# How a Small Designed Protein Holds a Phosphatase

The starting design is a 75-residue minibinder, and it sits on its target by three parts: a strand, a set of loops and a helix. The target is a protein-serine/threonine phosphatase from Elapidae, a family of venomous snakes; the sequence may be one domain of it.

Target sequence: VRYILNVTREIDNFFPGVFEYHNIRVYDEEATDLLAYWNDTYKFISKAKKNGSKCLVHCKMGVSRSASTVIAYAMKEYGWNLDRAYDYVKERRSVTKPNPSFMRQLEEYQGILLAR

Starting design: MKLIATVKEEDFDYSKYSFFLNVPIDEDDESPFAGSPARGDDGGWYVVLEEDEDTLEIFEVSEEEALEFLISALN

All structures and binding effects described here are computer predictions, and none has been measured.

Where does the binder touch? Its second strand, residues 17 to 22, lies along the target strand that holds Val57, His58, Cys59 and Lys60, and the two backbones hydrogen-bond to each other. The loop that follows, from Val23 to Phe33, reaches target helix residues such as Lys49, Val70 and Arg92, along with Trp80. The binder's C-terminal helix, with Trp45 nearby, covers a greasy patch made by the target's Phe14, Phe15, Phe19 and Leu56. Each mutant below is compared with the parent sequence, meaning the best design so far.

## The pairing strand and its surroundings

True or false: replacing serine 18 to glycine, phenylalanine 20 to serine and aspartate 41 to glutamate strengthens binding to the target.

Result: False; predicted binding gets weaker, and the parent sequence stays. In the parent, Ser18 hydrogen-bonds to the target's His58, Phe20 packs against Ile4 and His58, and Asp41 forms a salt bridge with Lys60. The mutant's modelled position is too uncertain for its new contacts to be read. Losing the large ring at 20 probably hurts, but the three replacements came together, so none can be blamed alone.

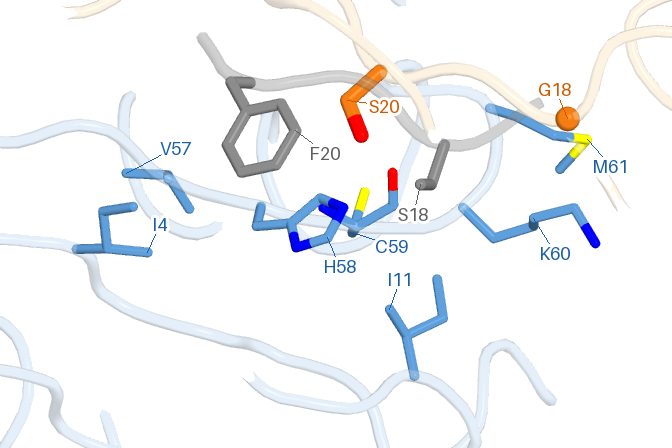
Phenylalanine 20 to serine and serine 18 to glycine, laid onto the earlier design's pose, with old side chains gray, new ones orange and target residues including Ile4, His58 and Lys60 blue. Here and below, any dashes link polar atoms that lie close in one sampled model; the text counts only contacts that most of the models share.

Any binding penalty from phenylalanine 20 to valine, glutamate 27 to aspartate and phenylalanine 33 to glutamine?

Result: Yes, a large predicted penalty; the parent sequence is kept. Phe20 covers the target's Ile4 and His58, Glu27 lies against Trp80, and Phe33 rests on Arg92 and Arg93. Again the model gives no reliable placement for the mutant. Valine is smaller than phenylalanine and glutamine is more polar, so lost greasy surface is a likely reason, though the shares cannot be separated.

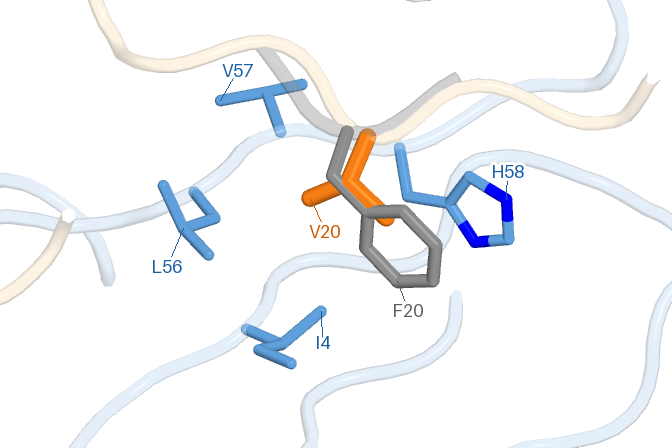
Phenylalanine 20 to valine, with the target's Ile4, Leu56, Val57 and His58.

## The helix and the neighbouring strand

I hope you don't mind my asking, but does isoleucine 71 to arginine reduce how well the binder holds onto the target?

Result: No, the predicted hold is about the same, and the parent sequence remains. On the helix, Ile71 packs against the target's Arg2. Arginine gives up that contact, but in the model it packs against Phe19 and its backbone pairs with that of Val1. The new contacts may simply offset the old one.

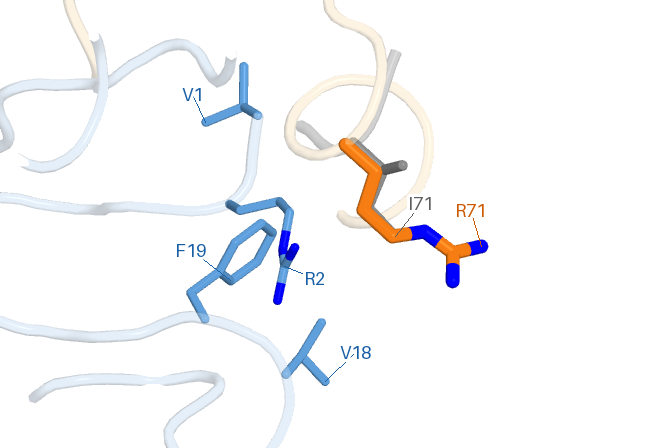
Isoleucine 71 to arginine, with the target's Val1, Arg2, Val18 and Phe19.

Characterise the effect of alanine 73 to arginine on binding to the target.

Result: Neutral: predicted binding is roughly unaltered, so the parent sequence stands. Ala73, near the end of the helix, makes only slight contact with the target's Lys54 and Leu56. The long, charged arginine finds no lasting partner. With so little contact before or after, this position probably contributes little.

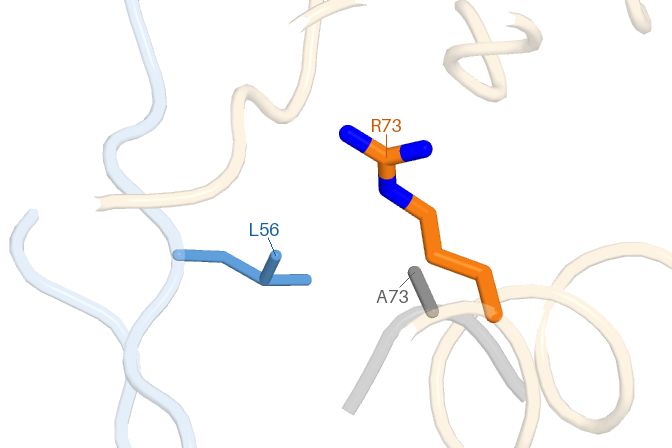
Alanine 73 to arginine, with the target's Leu56.

Would ordering tryptophan 45 to isoleucine give me a better binder than I have now?

Result: No, a worse binder is predicted, and the parent sequence is retained. Trp45, on the binder's fourth strand, packs against the target's Phe14 and Phe15. Isoleucine is also greasy, but it is smaller and has no aromatic ring, which probably leaves those two phenylalanines less well covered. The mutant's pose is unreliable, so its contacts cannot confirm this. Here, at least, the effect belongs to a single replacement.

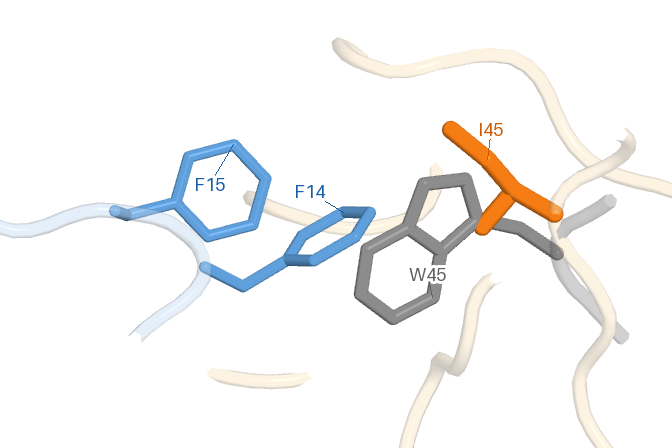
Tryptophan 45 to isoleucine, with the target's Phe14 and Phe15.

## The loop after the strand

True or false: replacing aspartate 26 to glutamate, serine 31 to threonine and leucine 70 to alanine strengthens binding to the target.

Result: False; predicted binding is essentially unchanged, and the parent sequence carries on. On the helix, Leu70 packs against the target's Phe15, Phe19 and Leu56, while alanine only grazes the last two. In the loop, residue 26 now hydrogen-bonds through its backbone to Tyr78 and Tyr88, and Thr31 brushes Lys54 and Arg92. Nearby, Phe20 gains contact with Phe15, and Val23 exchanges Tyr73 for Val57. Gains in the loop may hide a cost on the helix, but this trio cannot show it.

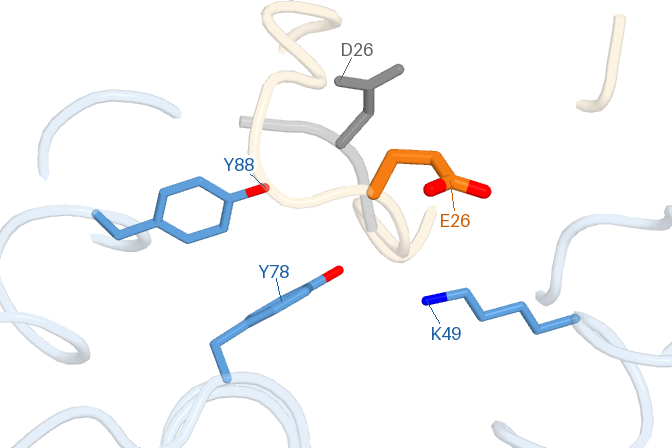
Aspartate 26 to glutamate, with the target's Lys49, Tyr78 and Tyr88.

Any binding penalty from phenylalanine 19 to histidine, glutamate 27 to arginine and aspartate 29 to glutamate?

Result: Yes, a predicted penalty; the parent sequence is unchanged. His19 still pairs with the target's Cys59, still packs against Met61, and even adds backbone bonds to His58 and Lys60. Its neighbours do less well: Tyr17 loses its backbone bond with Met61, and Ser18 loses its hydrogen bond to His58. Arg27 stays on Trp80 but comes close to Arg84, and two positive charges repel, which is one plausible reason. Glu29 gains a backbone bond to Arg92. The three effects remain tangled.

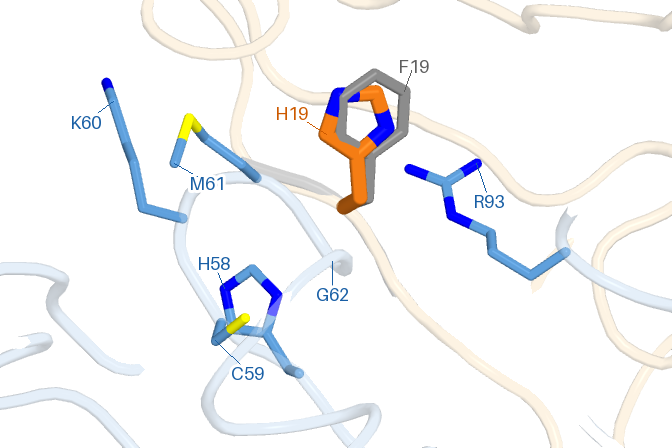
Phenylalanine 19 to histidine, with target residues including His58, Cys59, Lys60 and Met61.

I hope you don't mind my asking, but does phenylalanine 33 to valine reduce how well the binder holds onto the target?

Result: No, the predicted hold is about the same, and the parent sequence stays in place. Phe33 lies on the target's Arg92 and Arg93. Valine keeps Arg92, loses Arg93, touches Val89 and pairs backbone to backbone with Arg92. It is smaller but still greasy, and that seems to be enough here.

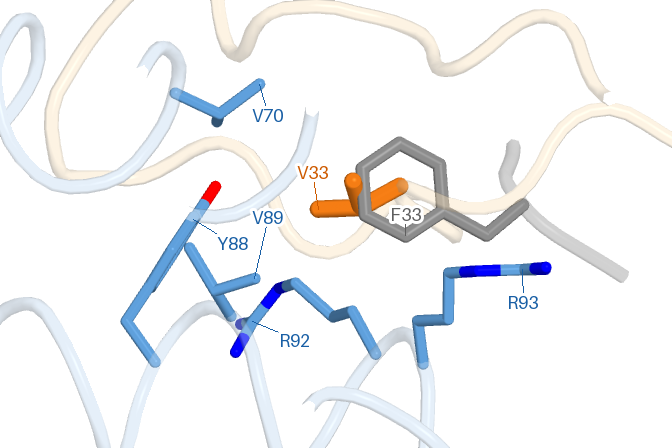
Phenylalanine 33 to valine, with the target's Val70, Tyr88, Val89, Arg92 and Arg93.

## The approach to the pairing strand

Characterise the effect of serine 15 to threonine on binding to the target.

Result: Neutral: predicted binding is about the same, and the parent sequence is not replaced. Residue 15, just ahead of the strand, hydrogen-bonds to the target's Lys60 through its own backbone, so a new side chain need not disturb that bond. Threonine keeps it and adds a contact with Met61. The small extra contact apparently changes little.

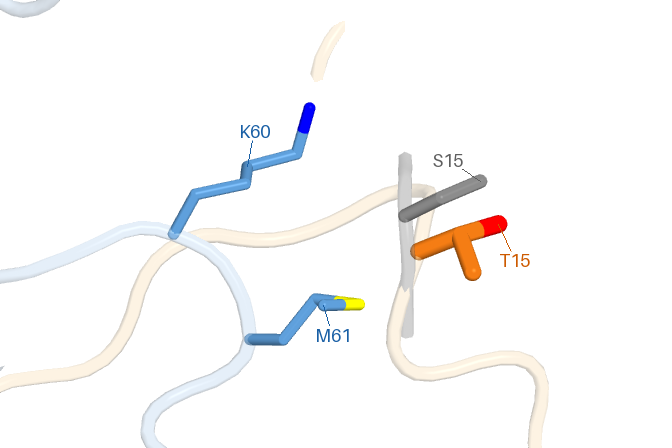
Serine 15 to threonine, with the target's Lys60 and Met61.

Would ordering glutamate 9 to threonine, tyrosine 14 to tryptophan and aspartate 41 to glutamine give me a better binder than I have now?

Result: No, a worse binder is predicted; the parent sequence holds its place. Glu9 hydrogen-bonds to the target's Ser94 and packs against Val95, whereas threonine keeps no steady contact. Trp14 still covers Met61 and Val95, as tyrosine did. Gln41 has no charge, so the salt bridge between Asp41 and Lys60 is gone. That loss is a reasonable suspect, though not an isolated one.

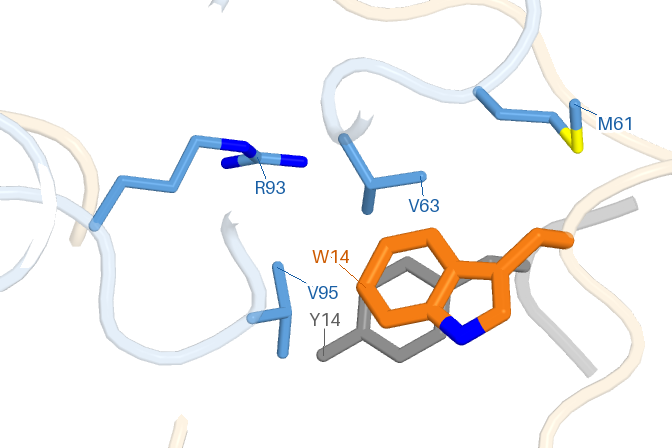
Tyrosine 14 to tryptophan, with the target's Met61, Val63, Arg93 and Val95.

True or false: replacing tyrosine 17 to glutamine, aspartate 26 to isoleucine and glutamate 27 to valine strengthens binding to the target.

Result: False; predicted binding gets much weaker, and the parent sequence is kept. Tyr17 pairs with the target's Met61 through its backbone, Asp26 lightly touches Tyr78 and Tyr88, and Glu27 packs against Trp80. The mutant has no dependable modelled placement. The known contacts do not explain why the drop is so large, nor which replacement matters most.

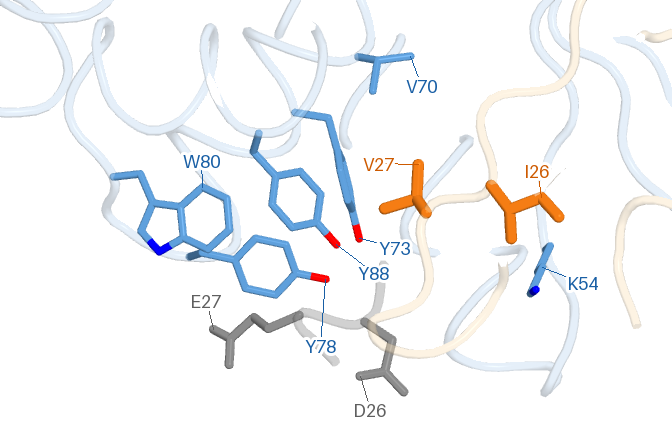
Glutamate 27 to valine and aspartate 26 to isoleucine, laid onto the earlier design's pose, with target residues including Lys54, Tyr78, Trp80 and Tyr88.

## The helix against the greasy patch

Any binding penalty from leucine 74 to serine?

Result: None; it's a large predicted bonus, and this mutant becomes the parent sequence. Leu74, near the end of the helix, packs against the target's Arg2, Phe19, Lys54, Cys55 and Leu56. Serine keeps only Leu56 from that list, but its backbone pairs with that of Lys54, and the neighbouring Asn75 gains a hydrogen bond to Arg2. A small polar residue may suit this spot better than a greasy one, even with fewer packing contacts.

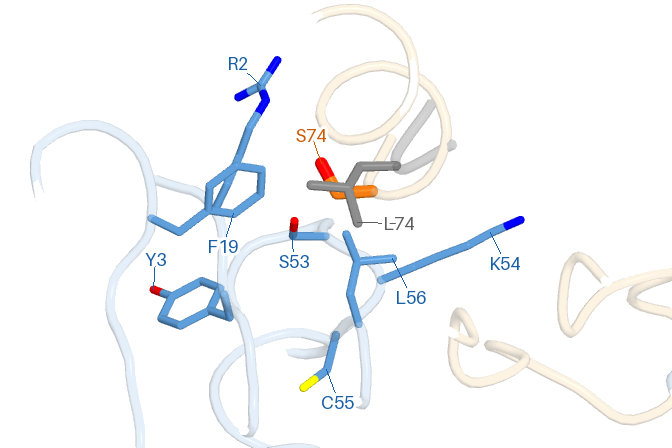
Leucine 74 to serine, with target residues including Arg2, Phe19, Lys54 and Leu56.

I hope you don't mind my asking, but does replacing leucine 21 to phenylalanine, glutamate 27 to proline and isoleucine 71 to arginine reduce how well the binder holds onto the target?

Result: Yes, the predicted hold is much reduced, so the parent sequence, with Ser74, stays. Phe21 keeps its backbone pairing with the target's Val57 and adds Val70. Pro27 touches Tyr78 and Trp80 but gives up a salt bridge with Arg84. Arg71 now sits near Arg2, like charge against like, and Asn75 loses its bond to Arg2. Repulsion may contribute, yet the same replacement at 71 was neutral by itself in the starting design, so the cause stays open.

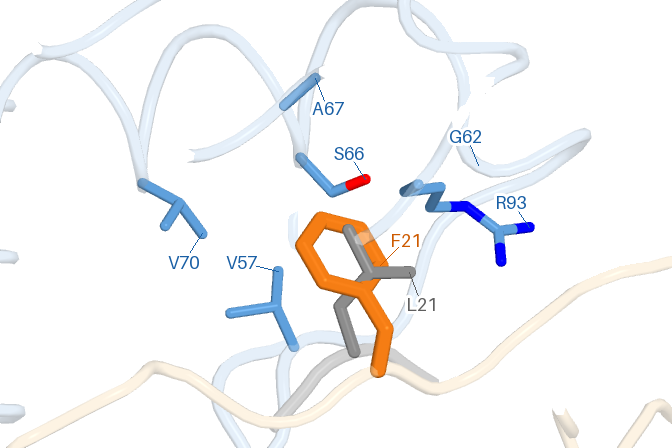
Leucine 21 to phenylalanine, with target residues including Val57, Ser66, Val70 and Arg93.

Characterise the effect of leucine 70 to phenylalanine on binding to the target.

Result: Unfavourable: predicted binding suffers badly, and the parent sequence remains. Phe70 still meets the target's Phe15, Phe19 and Leu56, just as leucine did. The losses are around it: Leu67 leaves Val18, Ile71 leaves Arg2, and Ser74 loses its backbone bond with Lys54. The bulkier ring probably crowds a place that leucine fits.

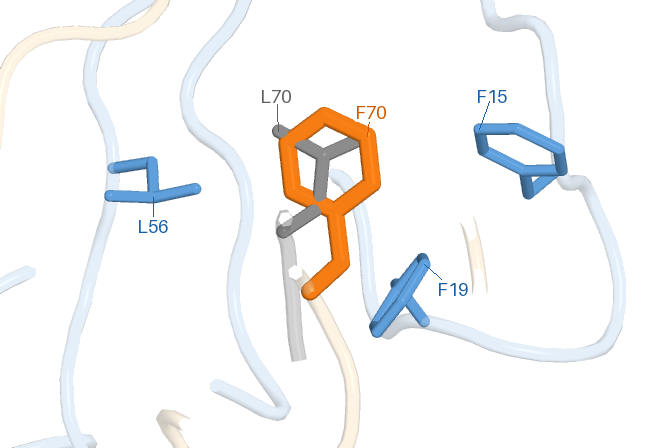
Leucine 70 to phenylalanine, with the target's Phe15, Phe19 and Leu56.

Would ordering phenylalanine 19 to leucine, asparagine 22 to tyrosine and serine 74 to tryptophan give me a better binder than I have now?

Result: No, a far worse binder is predicted, and the parent sequence is untouched. Phe19 pairs with the target's Cys59 and packs against Met61, Asn22 rests on Lys54, and Ser74 pairs with Lys54 while touching Leu56. The model cannot place the mutant with confidence. Tryptophan puts great bulk where a small residue sat, a likely problem, but the other two may share the blame.

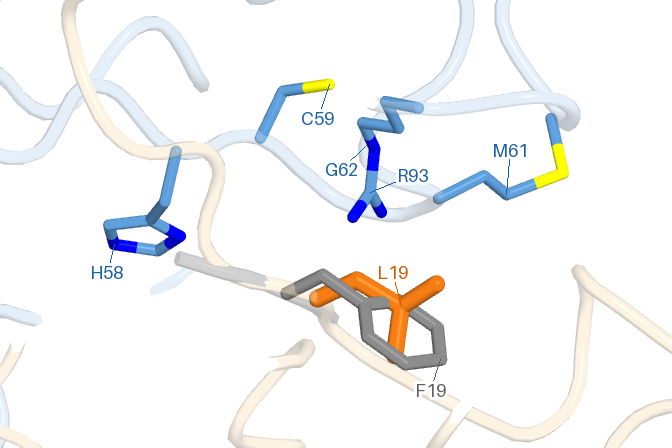
Phenylalanine 19 to leucine, with target residues including His58, Cys59, Met61 and Arg93.

## The loop facing the target's helices

True or false: replacing tyrosine 14 to phenylalanine, isoleucine 25 to valine and glutamate 50 to aspartate strengthens binding to the target.

Result: False; predicted binding is essentially unchanged, and the parent sequence continues. Phe14 keeps the target's Met61 and Val95, and Val25 keeps both its backbone bond to Lys49 and its packing on Lys54. Asp50 loses only a slight touch on Ser94. The replacements are close in character to the originals, which probably explains the even result.

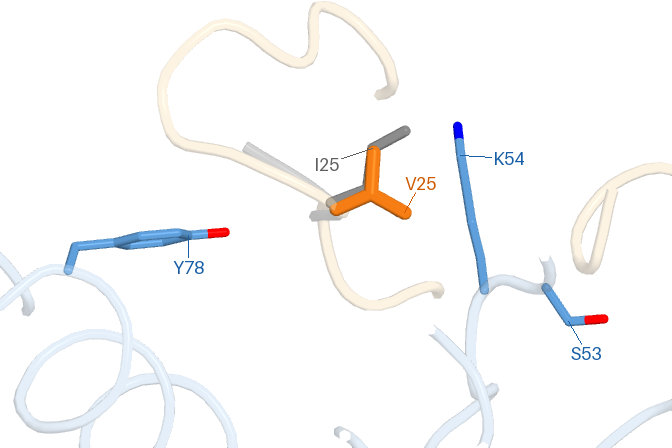
Isoleucine 25 to valine, with the target's Ser53, Lys54 and Tyr78.

Any binding penalty from isoleucine 25 to leucine, glutamate 27 to proline and proline 32 to glutamate?

Result: None; it's a predicted bonus, and all three replacements join the parent sequence. Leu25 keeps its backbone bond to the target's Lys49 and its contact with Lys54, and now also packs against Lys49, Gly52 and Ser53. Pro27 gives up the salt bridge with Arg84 but touches Tyr78 as well as Trp80. Glu32 stays on Arg92. Nearby, Phe33 gains Val70 and a backbone pairing with Arg92, while Pro24 loses its contacts with Tyr78 and Tyr88. The wider greasy contact at 25 may help, but the trio shares the credit.

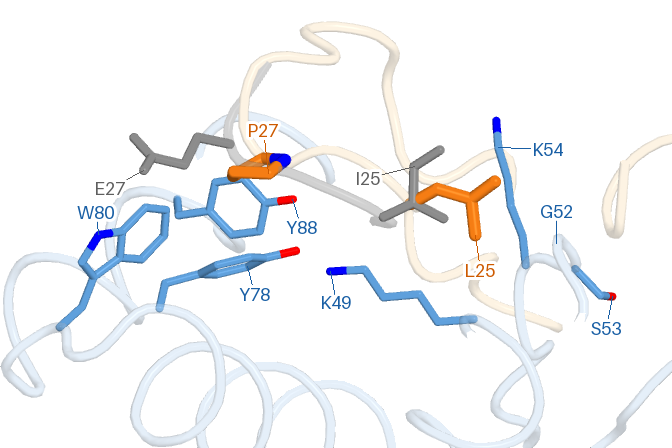
Isoleucine 25 to leucine and glutamate 27 to proline, with target residues including Lys49, Lys54, Tyr78 and Trp80.

## What this target wants from a binder

The best design overall is this last parent sequence. It differs from the start by leucine 74 to serine, isoleucine 25 to leucine, glutamate 27 to proline and proline 32 to glutamate, and it is predicted to bind far better.

Final design: MKLIATVKEEDFDYSKYSFFLNVPLDPDDESEFAGSPARGDDGGWYVVLEEDEDTLEIFEVSEEEALEFLISASN

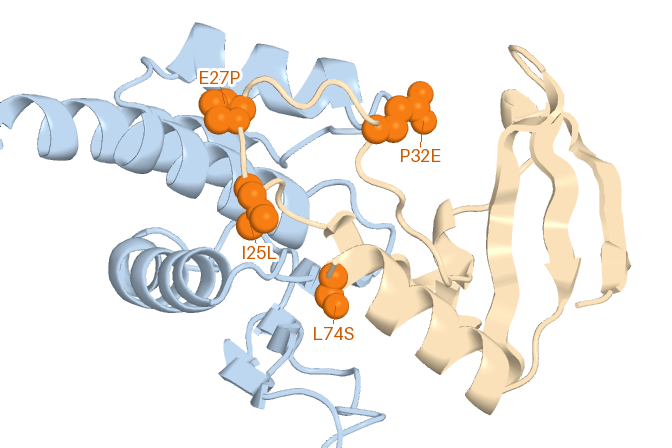
The whole final complex, with the target pale blue, the binder pale orange and the side chains that differ from the start shown as orange spheres.

What do the predictions favor? First, a strand that pairs with the target's Val57, Cys59 and Met61. Along it, keep Ser18 beside His58 and keep Phe19 and Phe20: every replacement tried at these positions came in a group predicted to bind worse, though none was tested alone. Asp41, facing Lys60, deserves the same caution, since both glutamate and glutamine appeared only in weaker groups.

Second, cover the greasy patch with side chains that fit. An aromatic tryptophan at 45 is favored over isoleucine for meeting Phe14 and Phe15. Leucine suits position 70, where phenylalanine alone is predicted to be costly; alanine was tolerated, but only within a group. Near the helix end, position 74 favors small, polar serine over leucine, and tryptophan there belonged to a much weaker group.

Third, keep the loop greasy at 25, where isoleucine and valine look similar and leucine belongs to the improved trio. Position 33 accepts valine in place of phenylalanine, while polar glutamine appeared only in a much weaker group. Proline at 27 featured in one better and one worse group, so its own value is unsettled. Arginine there is doubtful, with the target's Arg84 close by.

Finally, some positions look forgiving: serine or threonine at 15, and alanine or arginine at 73. The broad lesson is to match size and charge to each spot, because a larger side chain or an extra contact does not by itself predict a better binder.